A histidine on one of the target's strands sits at the binding site, beside a valine and an alanine from a nearby helix. The target is a putative restriction endonuclease domain-containing protein from the Terrabacteria group, possibly just one domain of it, and the binder is a 64-residue minibinder.

Target sequence: MIASLNSDYISPEEYLKAEELSPIKHEYRNGEVYAMAGASNTHVLMAGNLFALLRNHIRGSGCRAYISDTKIDIKTINTYYYPDLAVSCDQRDRQFNNFLRHPCLIIEVLSPTTEAFDRGDKFADYRQLESLREYVLISQNQMRIDCFRRNAEGNWVLYSYSNGDKIYLESIDFRCLVAAVYEDVSFTPNQE

Starting binder: RMKMGLVTVPVRDDRTGEIYEAYLLLPIAQGRRFVELALRTMRETGRLELTETEEAAILRRVAQ

That histidine is the target's His26. The binder's first strand makes backbone hydrogen bonds with the target's Ser4, Asn6 and Val33, while its second faces the helix carrying Ala18. All structures and binding effects here come from computational prediction, not laboratory experiments. Each mutant is compared with the baseline, the best design so far.

## Methionine 42 to tyrosine

Does changing methionine 42 to tyrosine cost us anything in binding? No, predicted binding gains a great deal. In the binder's first helix, Met42 rests against the target's Pro23. Tyr42 instead meets the target's Ile2 and Ala3, hydrogen bonding to the Ala3 backbone. Other contacts shift too, so the gain may reflect a broader rearrangement around the target's N-terminus. This mutant becomes the baseline.

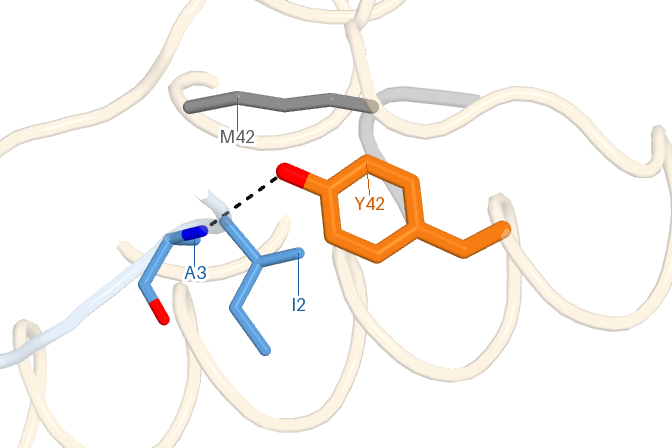
Methionine 42 to tyrosine, with the old binder overlaid on the new pose, the old side chain gray, the new one orange and the target's Ile2 and Ala3 blue. These views use one predicted model apiece and draw its polar contacts as dashes; the text goes by what most predictions agree on, which may be fewer bonds.

## Leucine 25 to glutamine

Should leucine 25 to glutamine go into affinity maturation? No, it seems to undermine predicted binding. Leu25, on the second strand, nestles against the target's Ala18, His26 and Val33. Glutamine adds hydrogen bonds to the target's Glu19 and His26 but loses Val33, probably a poor trade in a largely nonpolar patch.

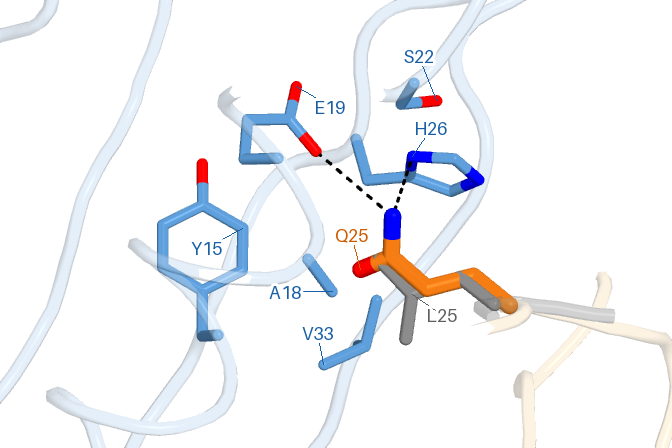
Leucine 25 to glutamine, near the target's Ala18, Glu19, His26 and Val33.

## Isoleucine 28 to leucine

Does isoleucine 28 to leucine tend to improve or spoil binding? It seems to do neither in the prediction. These similarly sized hydrophobic residues both reach from the first helix to the target's Ser7. The baseline stays.

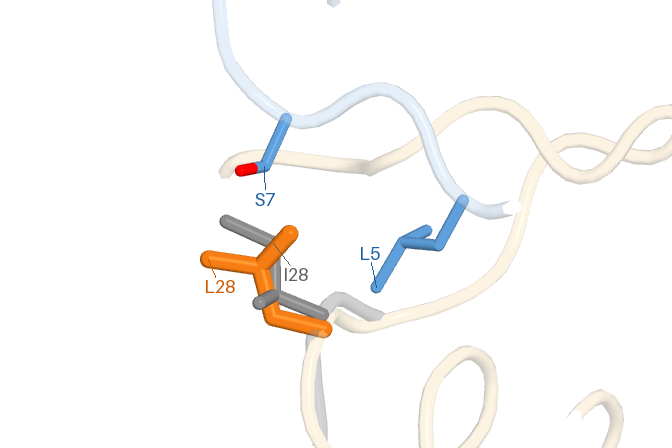
Isoleucine 28 to leucine, beside the target's Leu5 and Ser7.

## Positions 9 and 32

Do valine 9 to isoleucine and arginine 32 to lysine sacrifice binding strength? No, predicted strength is preserved. Both edits are conservative: strand position 9 still touches the target's Ala3, and helix position 32 its Leu5. The binder's Tyr42 loses its hydrogen bond and its contact with the target's Ile2, which the binder's Leu39 now meets. Neither edit is kept.

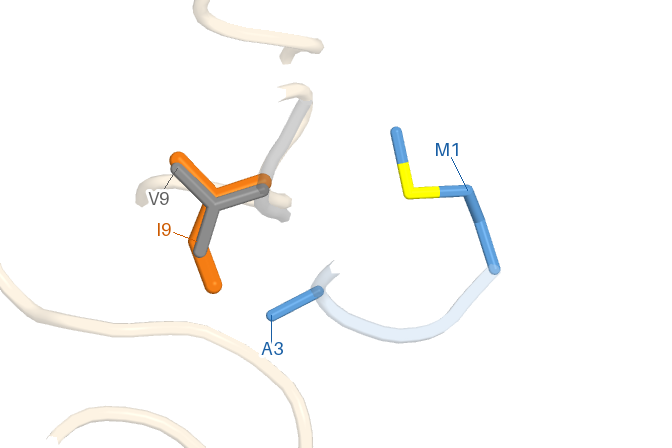
Valine 9 to isoleucine, with the target's Met1 and Ala3.

## Positions 25 and 42

In the model, do leucine 25 to phenylalanine and tyrosine 42 to methionine tighten or loosen the complex? They loosen it greatly. Phe25 keeps leucine's partners and also reaches the target's Tyr15 and Glu19, while Met42 returns to the target's Pro23. Undoing the earlier gain plausibly explains the drop, but phenylalanine's own effect cannot be separated out.

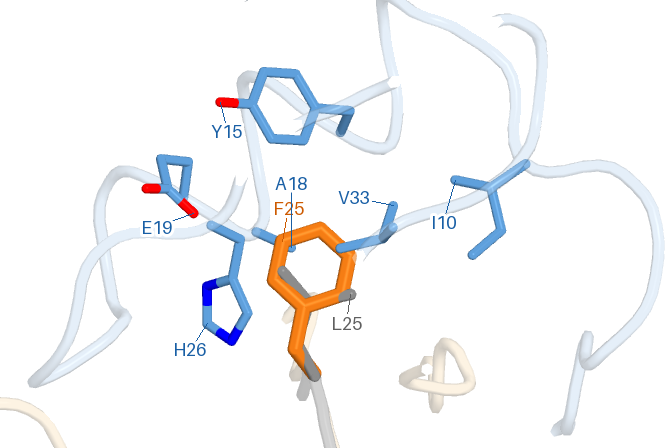
Leucine 25 to phenylalanine, among the target's Tyr15, Ala18, Glu19, His26 and Val33.

## Positions 3 and 35

Do lysine 3 to arginine and valine 35 to isoleucine cost us any binding? No, predicted binding holds. In the binder's opening loop, arginine preserves the salt bridge to the target's Glu32 and contact with Tyr34, adding hydrogen bonds to the backbone of Ser7 and Asp8. Helix residue Ile35 covers the target's Ala3, Ser4 and Leu5 as valine does. With no net gain, the baseline stands.

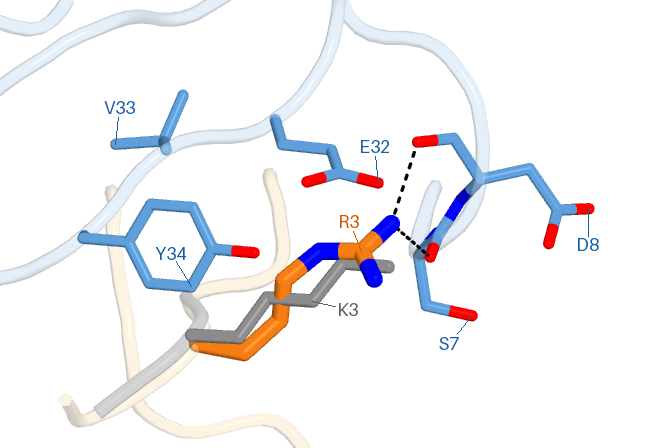
Lysine 3 to arginine, with the target's Ser7, Asp8, Glu32 and Tyr34.

## Arginine 1 to methionine

Should arginine 1 to methionine go into affinity maturation? It is optional, since predicted binding seems unaffected. The binder's first residue gives up a salt bridge to the target's Glu27 but still lies against Tyr34 and Phe117. A salt bridge at a chain end may be too exposed to contribute much. Arginine stays.

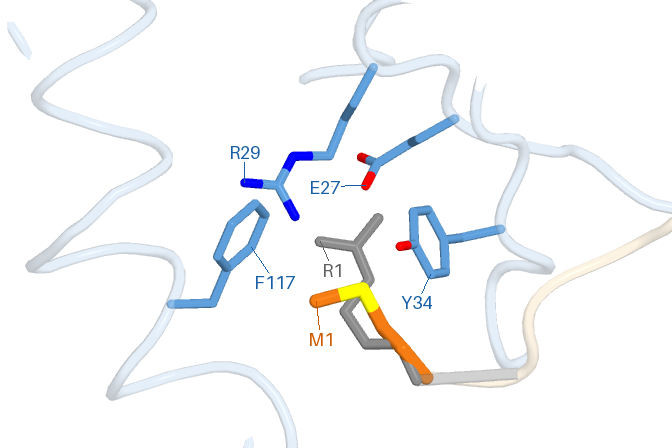
Arginine 1 to methionine, near the target's Glu27, Tyr34 and Phe117.

## Positions 4 and 10

Do methionine 4 to lysine and proline 10 to serine, both on the first strand, improve or spoil binding? They spoil predicted binding badly. Met4 lies against the target's His26, Val33, Tyr34 and Ala35. Lysine hydrogen bonds to His26 and keeps the backbone bond to Val33, but loses the packing beyond His26. Ser10 trades proline's contacts with the target's Met1 and Ile2 for a backbone bond to Ile2, and the binder's Lys3 loses its salt bridge. Charge in a nonpolar spot is a likely culprit, though either edit could contribute.

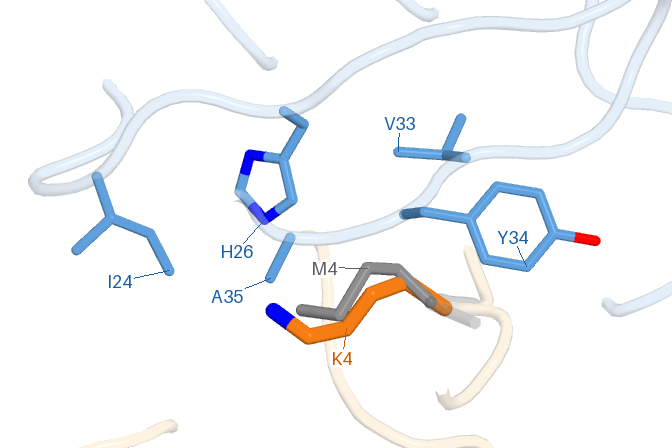
Methionine 4 to lysine, with the target's His26, Val33, Tyr34 and Ala35.

## Tyrosine 42 to lysine

Does tyrosine 42 to lysine sacrifice binding strength? No, the model preserves it. Lysine only grazes the target's Ile2 and makes no hydrogen bond to Ala3, so tyrosine's contacts appear dispensable. Perhaps the earlier gain owes more to removing methionine, which is seen with a different arrangement against the target's Pro23. The baseline keeps tyrosine.

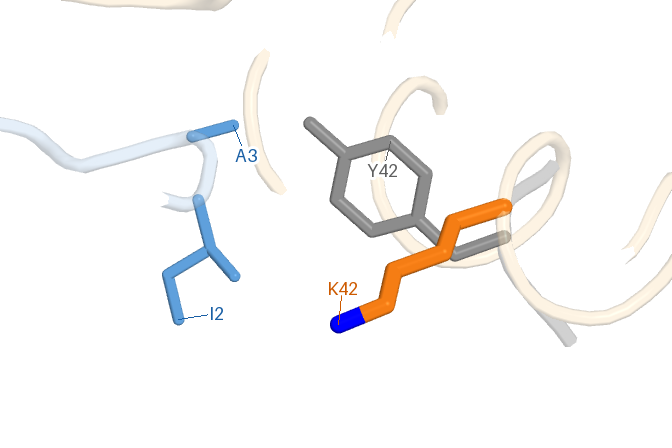
Tyrosine 42 to lysine, beside the target's Ile2 and Ala3.

## Positions 6 and 25

In the model, do leucine 6 to threonine and leucine 25 to serine tighten or loosen the complex? They loosen it. On the first strand, Thr6 retains the backbone bond to the target's Asn6 and contact with Ile10, but no longer reaches Glu14. Ser25 keeps the target's His26 while losing Ala18 and Val33. Both edits remove hydrophobic bulk, and either may be responsible.

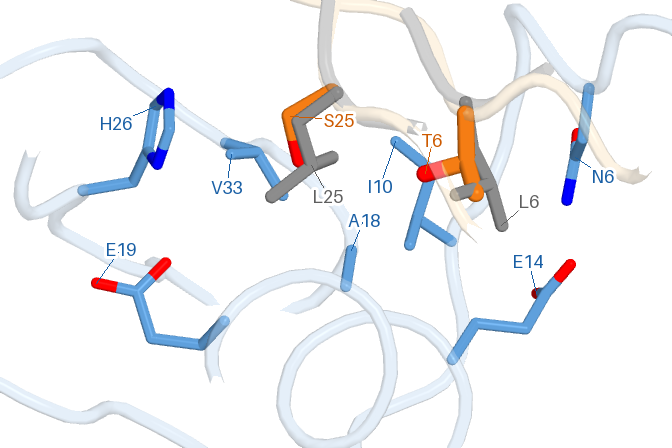
Leucine 6 to threonine and leucine 25 to serine, with the target's Ile10, Glu14, Ala18, His26 and Val33.

## Positions 23 and 25

Do tyrosine 23 to histidine and leucine 25 to isoleucine cost us anything? No, computed binding holds. On the second strand, histidine loses the target's Glu14 but still meets Lys17 and Ala18. Isoleucine keeps all of leucine's partners, consistent with a preference for an aliphatic side chain there. The baseline is unchanged.

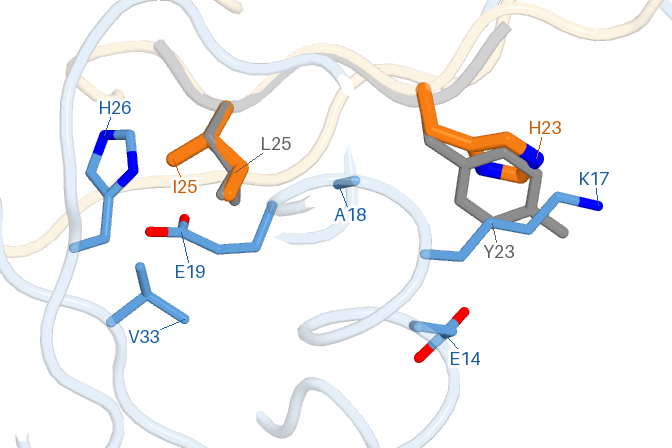
Tyrosine 23 to histidine and leucine 25 to isoleucine, facing the target's Lys17, Ala18, His26 and Val33.

## Leucine 25 to glutamate

Should leucine 25 to glutamate go into affinity maturation? No, it appears to weaken predicted binding. Glutamate retains the target's Ala18, His26 and Val33 and hydrogen bonds to His26, but brings negative charge close to the target's Glu19. Repulsion may contribute, though uncharged glutamine also fares worse, suggesting that polarity itself suits this patch poorly.

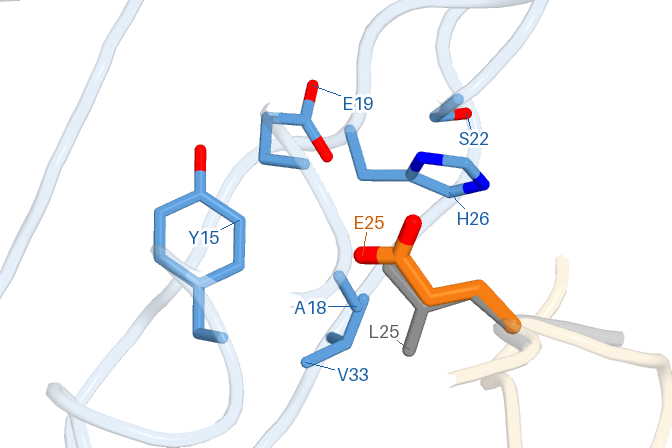
Leucine 25 to glutamate, near the target's Ala18, Glu19, His26 and Val33.

## Alanine 38 to arginine

Does alanine 38 to arginine tend to improve or spoil binding? Neither, according to the prediction. From the first helix, alanine just brushes the target's Ala3, whereas arginine lies along Ile2 and Ala3 and hydrogen bonds to the Ile2 backbone. The binder's Pro10 and Glu21 lose the target's Met1, which may offset those additions. Alanine stays.

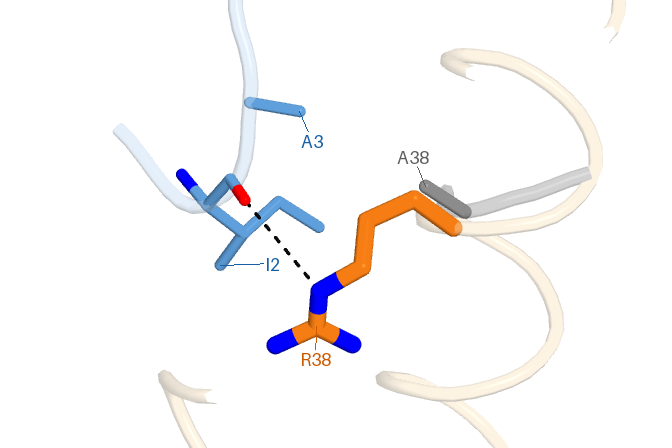
Alanine 38 to arginine, beside the target's Ile2 and Ala3.

## Positions 13 and 21

Do aspartate 13 to serine and glutamate 21 to threonine sacrifice binding strength? No, predicted strength improves. Position 13, on the first strand, has no lasting target contact either way, and position 21, on the second, touches the target's Met1 before and after. The target's Ile2 exchanges the binder's Pro10 for Leu39. These contacts do not explain the gain. Shedding negative charge might help, but neither edit is tested alone. Both enter the baseline.

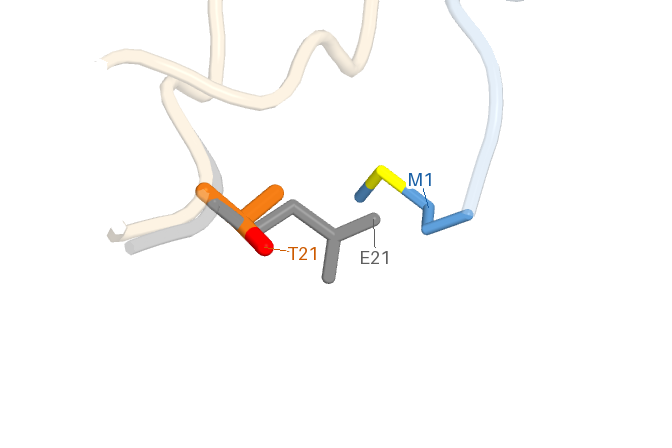
Glutamate 21 to threonine, next to the target's Met1.

## Positions 5 and 10

In the model, do glycine 5 to tyrosine and proline 10 to leucine tighten or loosen the complex? They loosen it. On the first strand, Gly5 skims the target's Leu5, Asn6, Ser7 and Ile10. Tyrosine presses against Ser7, which the binder's Ile28 no longer touches. Leu10 gains a backbone bond to the target's Ile2, but both it and the binder's Thr21 lose Met1. Crowding at position 5 or the loss of proline could be responsible, and neither edit is kept.

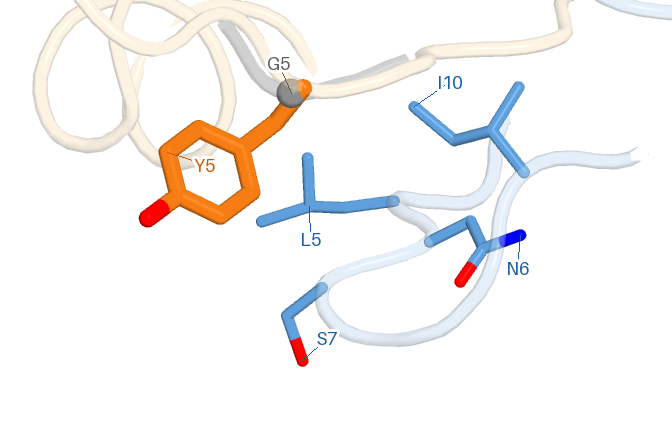
Glycine 5 to tyrosine, with the target's Leu5, Asn6, Ser7 and Ile10.

## What this target wants

The best design combines methionine 42 to tyrosine, aspartate 13 to serine and glutamate 21 to threonine. It has a confidently modelled interface and far better predicted binding than the start.

Final binder: RMKMGLVTVPVRSDRTGEIYTAYLLLPIAQGRRFVELALRTYRETGRLELTETEEAAILRRVAQ

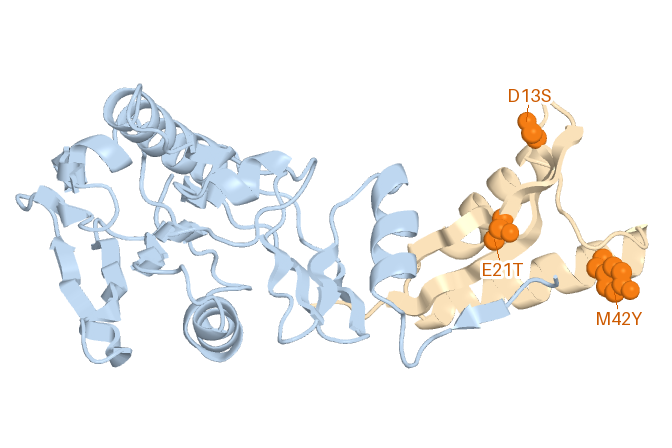
The final complex, with the target pale blue, the binder pale orange and side chains that differ from the start as orange spheres.

The predictions favor a binder whose opening loop and first strand pair with the target's backbone at Ser4, Asn6, Val33 and Ala35, supported by hydrophobic side chains. Binder position 25 suits leucine or isoleucine against the target's Ala18, His26 and Val33, and polar replacements fare worse even with added hydrogen bonds. The binder's Met4, Gly5, Leu6 and Pro10 look worth keeping, although each is changed only alongside another edit.

At binder position 42, the predictions favor tyrosine or lysine over methionine, and at 13 and 21, serine and threonine together over the acidic originals. Conservative swaps at 3, 9, 28, 32 and 35 appear tolerated. Avoid giving up nonpolar contact around the target's His26 and Val33 for extra hydrogen bonds.